User: The target is glucose–fructose oxidoreductase from Planctomycetota, and the binder is a minibinder of 89 residues.
Target sequence: MIRIGIAGLGFMGMVHYETYQKLRGAKVVALTDNCPEKRAGDWRSIKGNFGPPGRQMDLSHLRVHESIDDLLADPEVDLVDVTLPPAMHADVAIRALRAGKHVFSEKPLALALGDCDRMVKAADAAGRRLLVGHVLPYFPEYAWALKTARGGKYGRVLGASFKRVISDPHWMRGYWDAAVVGGPMLDLHVHDAHFVRCLLGMPTRVTTRGSTRNGLAEHWHSLMEFADPGVTVHAESGVIDQPGRPFLHGFEIRLERATLAFEFATLGDESRYLCPPTLLDAKGGAKTVDLGAGDPMDAFAAELRDVVGAVSGKRLDGAAALDCAAARDAIALCQRQAESLAKGKTVRV
Starting binder sequence: DFSDFFEAFFRFLQRARRSRSYRRYRRGDGRFHSRDDFFFYFFDLFYRAYERFRRSGDTSPAAVRRFLRQMRLLFYAFWTLIFILSVLQ

Structure prediction before any mutation:
């Protein structure tokens, strides 16, 4: 039984709490937030404006700490779940690791690569796990793509393309501030960078061209080259000014004997598959893959199951994508892509 | 004509669209200024899909399936953005 302490009761902190209630082998035993009302169980401000009516939560069965320091000192906590703002991730995670706790942190691992490196070193030094909430590999389409590419049936990966371009989320405070969110590079593209690292390992060189806003990448194309010169990956990422596409993601992955294709978007007031998850085989088949009714909530539950499994000492095969080294590498790749854009030339990864 | 879940959900959307917060959102400059505006944006998408289905008058099984599929896909997009975007924390 893995005992969870949640640091932060924003919307995602509540989502984490609710999801842990459905898991075997873990229970939430402690939490903290700087808001007294949330600590008293009044989560109506979290839910009351955004979904089914909120309610007063009964927290009498767990320890509610007034500070992060108290949570980290709690001897009955095995795993600290960090759902705090990104700027706080490094400090809280490093302190938790040094206190002998495992850590599950929301993405991004940190806003600066130096902080990511310090966090990885702290996990190694403490002999504890630092896992990071890069949920994309658990999405049905992306999980299918990874499984299919790794299965060996269709040969090795020859190349890929990724697309993640949405209407500018102007409503997100600090989105275009490097010290707060870091723009679409760190908020959106990092998920594809992480997936590329999971699929193929790190590129050796990147070439990125596009536009910038406030010194941050705005919309770009990035070519990623690998040690195998026959393998290249392209990503188109960023934002558009028109409001009619609040969401889009997708991929095309070329294997020796198949091609995997997928694209999903919200266009105006409708969401649809522009290309349902499709396997193109060597015999001319174009097979839509039935991935069930899977939704992002199921993906997140699967992610947390793998977190609990990894912390409990089970094999890491299902949770390898969540390791802090992979999360750090995703940030490193994003930074090299941003550097290439800013300098107008190819850079080494 | 459709499940009790969707009836309750759309009553909730109607109430949310009458709130002071929503009316402020609608009277604004059309730009998103807070996390609430993200949710109101998607509430409008859900509500417009429901109103299109209701106004059609078509309660055939095919029409119901198309509506339910659209709702499921809108939920996919909504929750994906929740899990992908950092600032909804």
């Amino acid at each position: 039984m893995i005992r969870i302490g949640i640091a932060g009761l924003g919307f995602m902190g509540m989502v984490h709490y609710e999801t842990y209630q459905k898991l075997r082998g873990a229970k939430v035993v402690a939490l903290t937030d700087n808001c007294p009302e949330k600590r008293a169980g009044d989560w109506r401000s979290i839910k009351g404006n955004f979904g089914p009516p909120g309610r007063q939560m009964d927290l009498s069965h767990l320890r509610v700490h007034e500070s992060i320091d108290d949570l980290l000192a709690d001897p009955e906590v095995d795993l600290v779940d960090v759902t705090l703002p990104p700027a706080m991730h490094a400090d809280v995670a490093i302190r938790a690791l040094r206190a002998g706790k495992h850590v599950f942190s929301e993405k991004p691992l940190a806003l600066a690569l130096g902080d990511c490196d310090r966090m990885v070193k702290a996990a190694d030094a403490a002999g504890r796990r630092l896992l990071v909430g890069h949920v994309l590999p658990y999405f049905p389409e992306y999980a299918w793509a990874l499984k299919t590419a790794r299965g060996g049936k269709y040969g090795r990966v020859l190349g890929a393309s990724f697309k993640r371009v949405i209407s500018d989320p102007h409503w997100m405070r600090g989105y275009w501030d490097a010290a707060v969110v870091g723009g679409p590079m760190l908020d959106l593209h990092v998920h594809d960078a992480h997936f590329v690292r999971c699929l193929l390992g790190m590129p050796t060189r990147v070439t990125t061209r596009g536009s910038t806003r406030n010194g941050l990448a705005e919309h770009w194309h990035s070519l990623m080259e690998f040690a195998d010169p026959g393998v290249t990956v392209h990503a188109e990422s960023g934002v558009i000014d028109q409001p009619g596409r609040p969401f889009l993601h997708g991929f095309e992955i070329r294997l020796e004997r198949a091609t995997l294709a997928f694209e999903f978007a919200t266009l105006g007031d409708e969401s649809r598959y522009l290309c349902p998850p499709t396997l193109l085989d060597a015999k001319g088949g174009a097979k839509t893959v039935d991935l069930g009714a899977g939704d992002p909530m199921d993906a997140f539950a699967a992610e947390l199951r793998d977190v609990v499994g990894a912390v409990s000492g089970k094999r890491l095969d299902g949770a390898a994508a969540l390791d802090c080294a992979a999360a750090r590498d995703a940030i490193a790749l994003c930074q090299r892509q941003a550097e290439s854009l800013a300098k107008g030339k190819t850079v080494r990864v | 004509d459709f499940s009790d879940f969707f009836e309750a959900f759309f009553r909730f959307l109607q109430r949310a669209r009458r709130s002071r917060s929503y009316r402020r959102y609608r009277r604004g400059d059309g730009r998103f200024h807070s996390r609430d505006d993200f949710f109101f944006y998607f509430f409008d998408l859900f509500y417009r899909a429901y109103e299109r289905f209701r106004r059609s008058g078509d309660t055939s099984p095919a029409a119901v399936r198309r509506f339910l599929r659209q709702m499921r896909l809108l939920f996919y997009a909504f929750w994906t953005l929740i899990f992908i975007l950092s600032v909804l924390q």
Every structure and every outcome discussed here is computed; nothing has been measured at the bench.

The starting design is the first parent, meaning the best design so far. Take L73V/L81F, two changes on the binder's fourth helix. In the parent, binder Leu73 touches target Phe264, Ser271 and Tyr273, and binder Leu81 touches target Phe247. True or false: this variant would outperform the parent in binding the target.

Model: False; the prediction is a tie, so the parent is kept. The modelled Phe81 reaches Ile166 and Leu188 as well as Phe247, while Val73 keeps Phe264 and Tyr273 but loses Ser271. The binder also settles differently on the target, and its Tyr76 gives up Glu141 and His249. Those losses may cancel what the larger Phe81 gains, but the two changes came together and can't be judged separately.

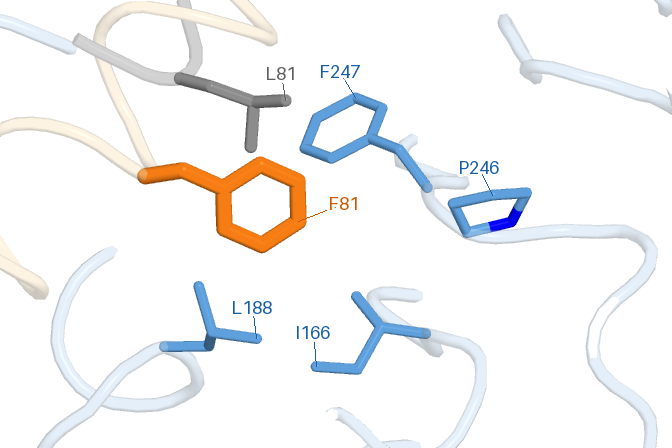
L81F in close-up, with the old side chain in gray, the new one in orange and target residues Ile166, Leu188, Pro246 and Phe247 in blue. The close-ups each come from a single predicted structure, whose polar contacts are dashed; a bond that most other predictions lack is treated as absent in the text.

User: Next is F32L, in the loop before the binder's third helix. Phe32 lies against target Trp171 and also shares a backbone-to-backbone hydrogen bond with it. Evaluate it: better binder, worse binder, or equivalent?

Model: Equivalent, by prediction, and the parent stays. Leu32 still rests on Trp171, although the backbone hydrogen bond is no longer seen. Leucine is also greasy, which may be enough to keep this contact with the tryptophan useful.

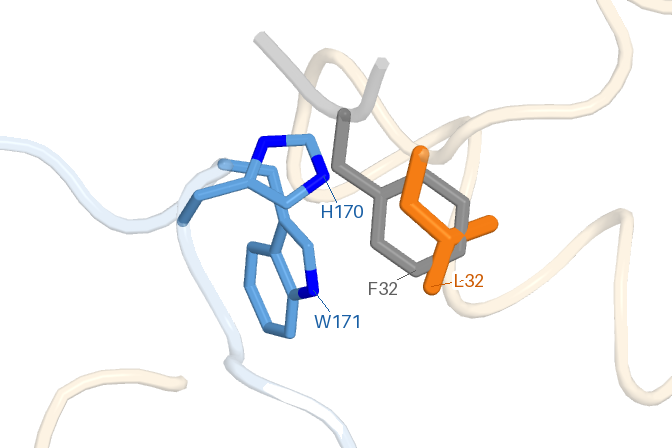
F32L in close-up, beside target residues His170 and Trp171.

User: Now Q89K, at the last residue of the binder. Gln89 touches target Met12 and Glu106. Give a verdict: tighter, looser, or same binding?

Model: Same, as far as the predictions can tell, so the change is not carried forward. Lys89 forms a salt bridge with Glu106 but loses Met12, and its positive charge sits close to another positive charge, target Lys107. Attraction to one neighbor and repulsion from the other may roughly balance.

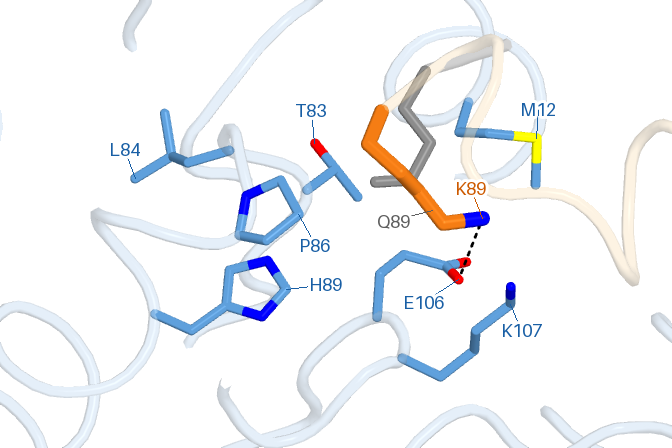
Q89K in close-up, with Glu106 and Lys107 among the target residues drawn.

User: Consider Y76K, on the fourth helix. Tyr76 hydrogen-bonds to target Glu141 and His249, and it also lies against Glu141, Phe264 and Pro296. True or false: the Y76K variant would outperform the parent.

Model: True; it is predicted to outperform it, and it becomes the new parent. Lys76 gives up His249 but makes a salt bridge with Glu141, and its side chain hydrogen-bonds to the backbone of Gly294. It keeps Phe264 and Pro296 and adds Tyr273. A likely reason is charge: a lysine offers the acidic Glu141 an opposite charge, which a tyrosine cannot. Some contacts elsewhere are lost, including those of binder Phe38 and Leu85 with Trp171.

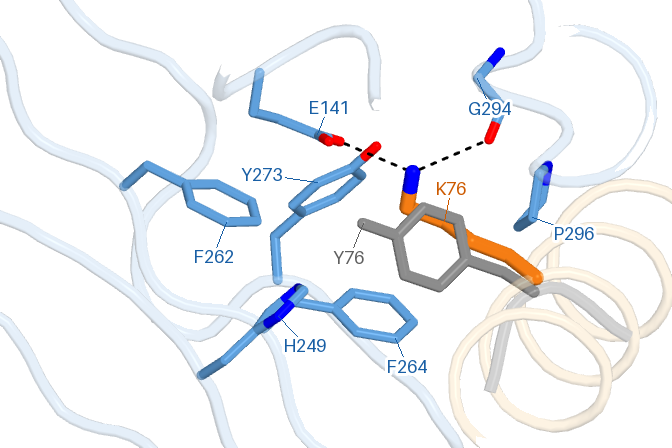
Y76K in close-up, with target residues Glu141, Phe264, Tyr273, Gly294 and Pro296 among those drawn.

User: With Lys76 in the parent, try F32L/W79L. Phe32 touches target Trp171. Trp79, on the fourth helix, covers target Phe11, Val15, Pro296 and Met297. Better binder, worse binder, or equivalent?

Model: Worse binder, according to the predictions, so the parent is unchanged. Leu79 holds on to Pro296 alone, and Leu32 has no lasting contact with the target. F32L by itself was an even trade in the earlier parent, so the loss of the broad tryptophan is the likelier cause. That comparison crosses two backgrounds, so some doubt remains.

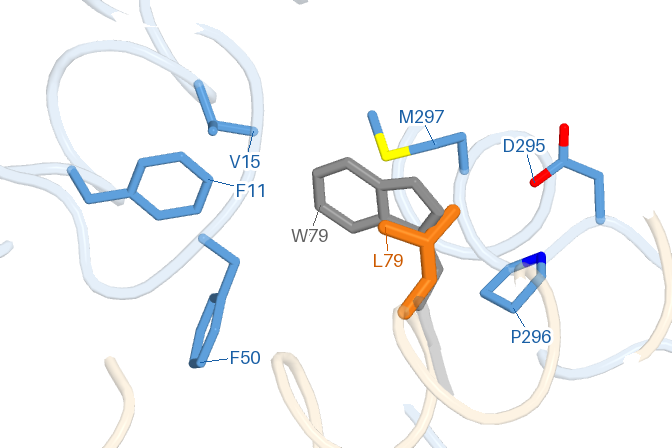
W79L in close-up, with target residues Phe11, Val15, Pro296 and Met297 among those drawn.

User: What about D36L/L85M? Asp36, near the start of the third helix, hydrogen-bonds to target Asn49. Leu85, in the loop after the fourth helix, touches target Ile166, Asp187 and Leu188. Tighter, looser, or same binding?

Model: Same, in the computed ranking, and neither change is kept. Leu36 can't replace the polar contact with Asn49 and touches nothing on the target for long. Met85 loses Ile166 but keeps Asp187 and Leu188 and adds Pro169, Met172 and Tyr175. The long, greasy methionine may make up for what is lost at position 36, though the pair doesn't show each change's share.

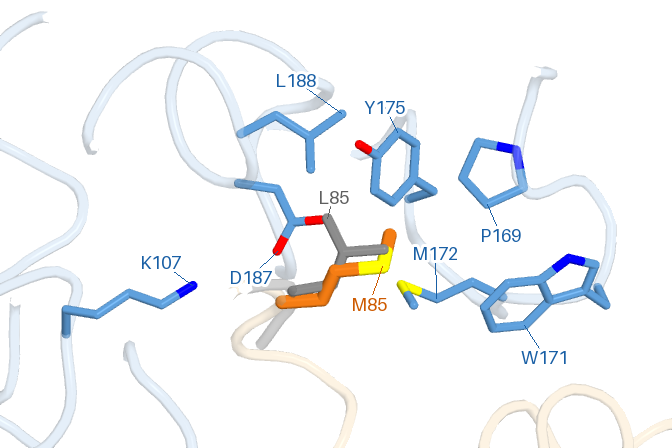
L85M in close-up, with target residues Pro169, Met172, Tyr175, Asp187 and Leu188 among those drawn.

User: Back to the last residue, with Q89H. In this parent Gln89 touches target Met12. True or false: the variant would outperform the parent.

Model: False; the two are predicted to tie, and the parent stays. His89 makes only glancing contact with its surroundings, which include Phe11, Met12, Glu106 and Lys107. Nearby, binder Leu88 gains Phe11 while binder Val87 loses Tyr175 and Val181. With lysine also giving a tie here, this end of the binder seems tolerant of different polar side chains.

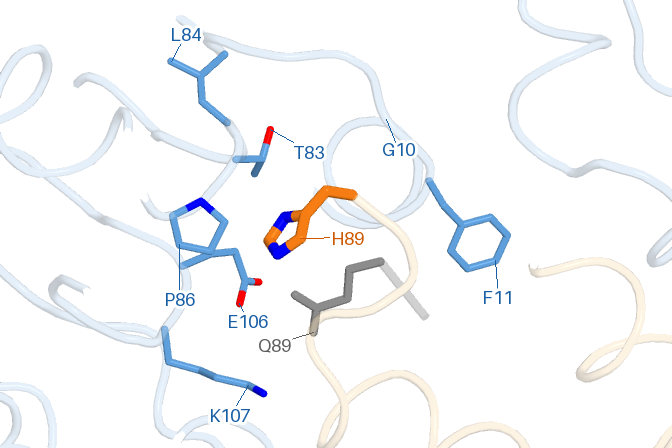
Q89H in close-up, with target residues Phe11, Glu106 and Lys107 among those drawn.

User: Then S34P, at the start of the third helix, where Ser34 only grazes target Trp171. How would you evaluate it: better, worse, or equivalent?

Model: Equivalent, on the predictions, so serine remains. Pro34 grazes Met172 and Arg173 as well as Trp171, all lightly. Proline often disrupts the middle of a helix but is usually tolerated in its first turn, which fits the lack of harm.

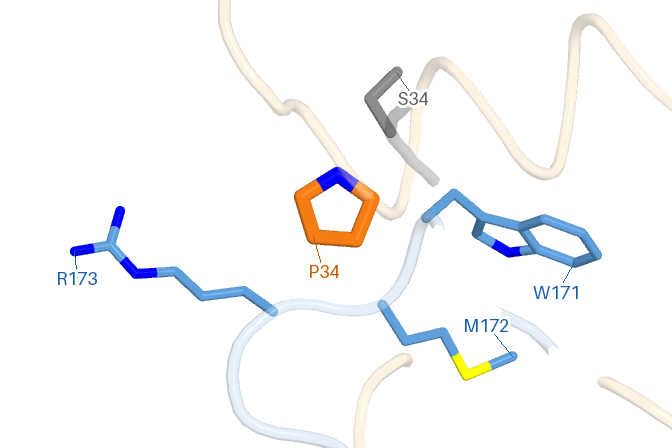
S34P in close-up, beside target residues Trp171, Met172 and Arg173.

User: Next, D36S/F83L. Asp36 hydrogen-bonds to target Asn49. Phe83, on the fourth helix, touches target Met12, Val15, Pro296, Met297 and Phe300. Is binding tighter, looser, or the same?

Model: The same, by prediction, and the parent is retained. Ser36 loses Asn49. Leu83 loses Met12 and Val15, keeps Pro296, Met297 and Phe300, and picks up Phe139. Leucine is smaller than phenylalanine but just as greasy, so it may still suit this nonpolar surface.

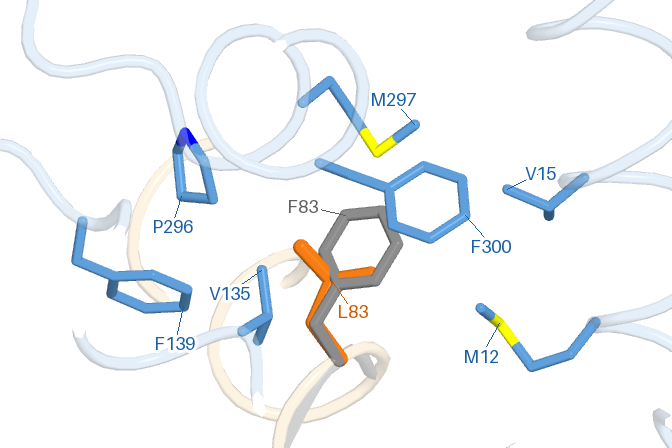
F83L in close-up, with target residues Met12, Val15, Phe139, Pro296, Met297 and Phe300 among those drawn.

User: Now S34P/Y41F, both on the third helix. Ser34 grazes target Trp171, and Tyr41 lies against target Pro246. True or false: this variant would outperform the parent.

Model: False; a tie is expected, and neither change is carried forward. Phe41 still covers Pro246, and Pro34 now rests on Arg173. In this parent the hydroxyl of Tyr41 shows no hydrogen bond to the target, so removing it may cost little.

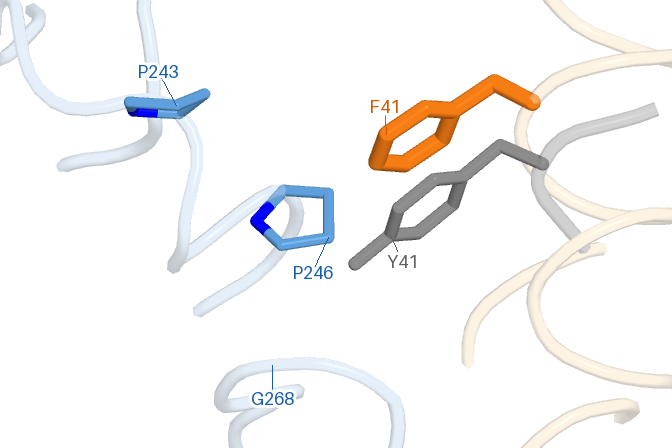
Y41F in close-up, beside target residues Pro243, Pro246 and Gly268.

User: Take F12I/I84T. Phe12, on the first helix, touches target Phe50 and Gly51. Ile84, at the end of the fourth helix, touches target Phe139 and His191, and its backbone hydrogen-bonds to Lys107 and His191. Better binder, worse binder, or equivalent?

Model: Equivalent, as modelled, and the parent holds. Ile12 loses its hold on the target, while Thr84 keeps every contact that Ile84 made, including the backbone hydrogen bonds. Those bonds don't use the side chain, which may be why the swap at 84 is tolerated. The contacts don't explain why losing Phe12's costs so little.

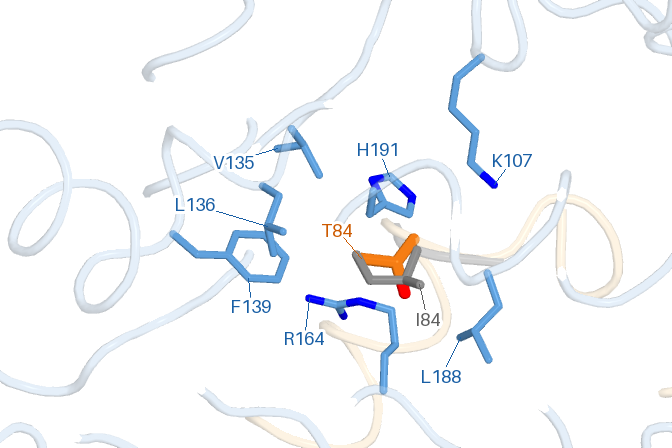
I84T in close-up, with target residues Lys107, Phe139 and His191 among those drawn.

User: Next is D37N/L45I, on the third helix. Asp37 has no lasting contact with the target, and Leu45 touches target Asp269. Tighter, looser, or same binding?

Model: Tighter, the predictions say, so both changes enter the new parent alongside Lys76. The side chain of Asn37 hydrogen-bonds to the backbone of Trp171 and lies against that residue. Ile45 keeps Asp269 and adds Pro246. Nearby, the side chain of binder Ser34 now hydrogen-bonds to the backbone of Arg173, while binder Arg48 loses its salt bridge with Asp269. The new polar and greasy contacts plausibly outweigh that loss, but no variant separates the two changes.

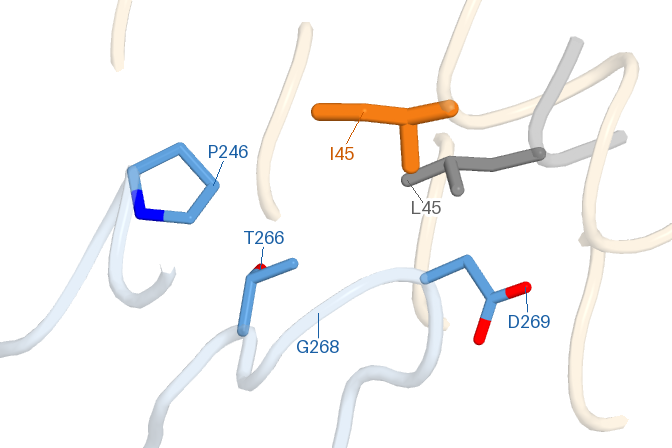
L45I in close-up, with target residues Pro246 and Asp269 among those drawn.

User: From that parent, try I84L. Ile84 still touches target Phe139 and His191, with backbone hydrogen bonds to Lys107 and His191. True or false: it would outperform the parent.

Model: False; the two would tie, by prediction, and isoleucine stays. Leu84 makes the same contacts and the same backbone hydrogen bonds. The two side chains are equal in size and similarly greasy, so little changes for the target.

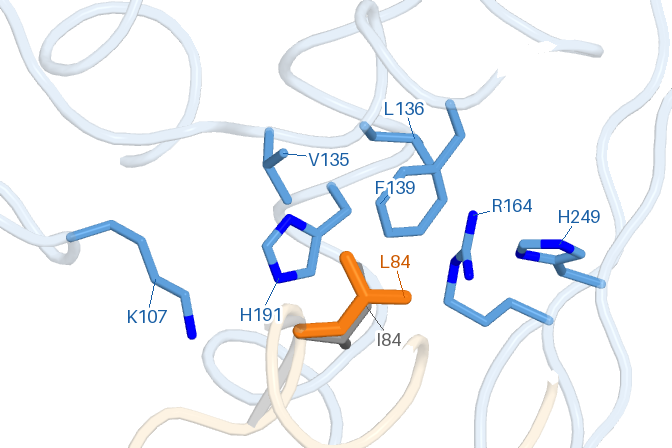
I84L in close-up, with target residues Lys107, Phe139 and His191 among those drawn.

User: And R35L, near the start of the third helix, where Arg35 touches target Phe11? Better, worse, or equivalent?

Model: Equivalent, in the predicted ranking, so arginine stays. Leu35 keeps Phe11 and adds Lys47. Elsewhere, binder Leu85 gains a backbone hydrogen bond to Lys107, while binder Phe32 loses its backbone bond to Arg173 and Gln89 loses Met12. These small gains and losses may simply offset one another.

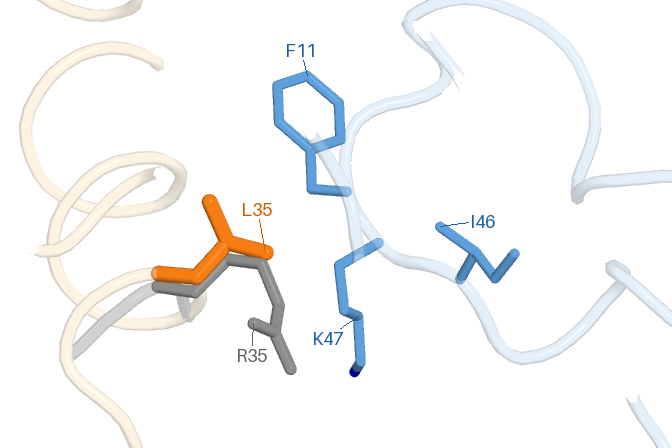
R35L in close-up, beside target residues Phe11, Ile46 and Lys47.

User: Which design comes out best overall, and what does this target want from a binder?

Model: The best is the parent carrying D37N, L45I and Y76K, which is predicted to bind better than the starting design.
Best design sequence: DFSDFFEAFFRFLQRARRSRSYRRYRRGDGRFHSRDNFFFYFFDIFYRAYERFRRSGDTSPAAVRRFLRQMRLLFKAFWTLIFILSVLQ

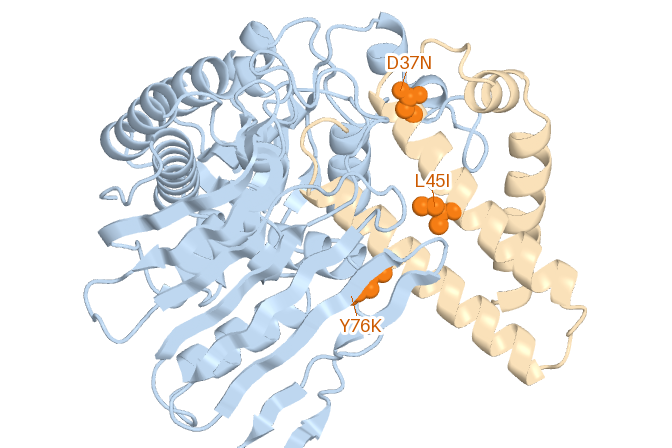
The whole complex of the best design, with the target in pale blue, the binder in pale orange and the side chains that differ from the start as orange spheres.

The predictions favor a fourth helix that is greasy along most of its contact face and positively charged at one point. That point is position 76, where lysine pairs with target Glu141 and reaches the backbone of Gly294; it is the one improvement that rests on a single change. Position 79 appears to need a broad aromatic side chain over Phe11, Pro296 and Met297. Trimming it to leucine is the likely cause of the only predicted loss, though F32L came with it. Position 83 wants a greasy side chain, and leucine may serve as well as phenylalanine.

On the third helix, the favored pair is a polar asparagine at 37, bonded to the backbone of Trp171, and a greasy isoleucine at 45, against Pro246 and Asp269. They were only tried together, so their shares are unknown. At 41, a flat aromatic ring covers Pro246, with or without its hydroxyl.

Other positions look forgiving. Position 84 accepts isoleucine, leucine or threonine, since its backbone makes the hydrogen bonds, and position 89 accepts glutamine, lysine or histidine. Position 35 accepts arginine or leucine. Proline at 34 was harmless earlier, but it was not retried once Ser34 had gained its bond to Arg173, and it could not make that side-chain bond.

What to avoid, on these predictions, is shrinking the tryptophan at 79 or giving up the positive charge facing Glu141. Adding a charge is no gain in itself: at 89, a lysine that meets Glu106 also sits near Lys107, and the predicted result is only a tie.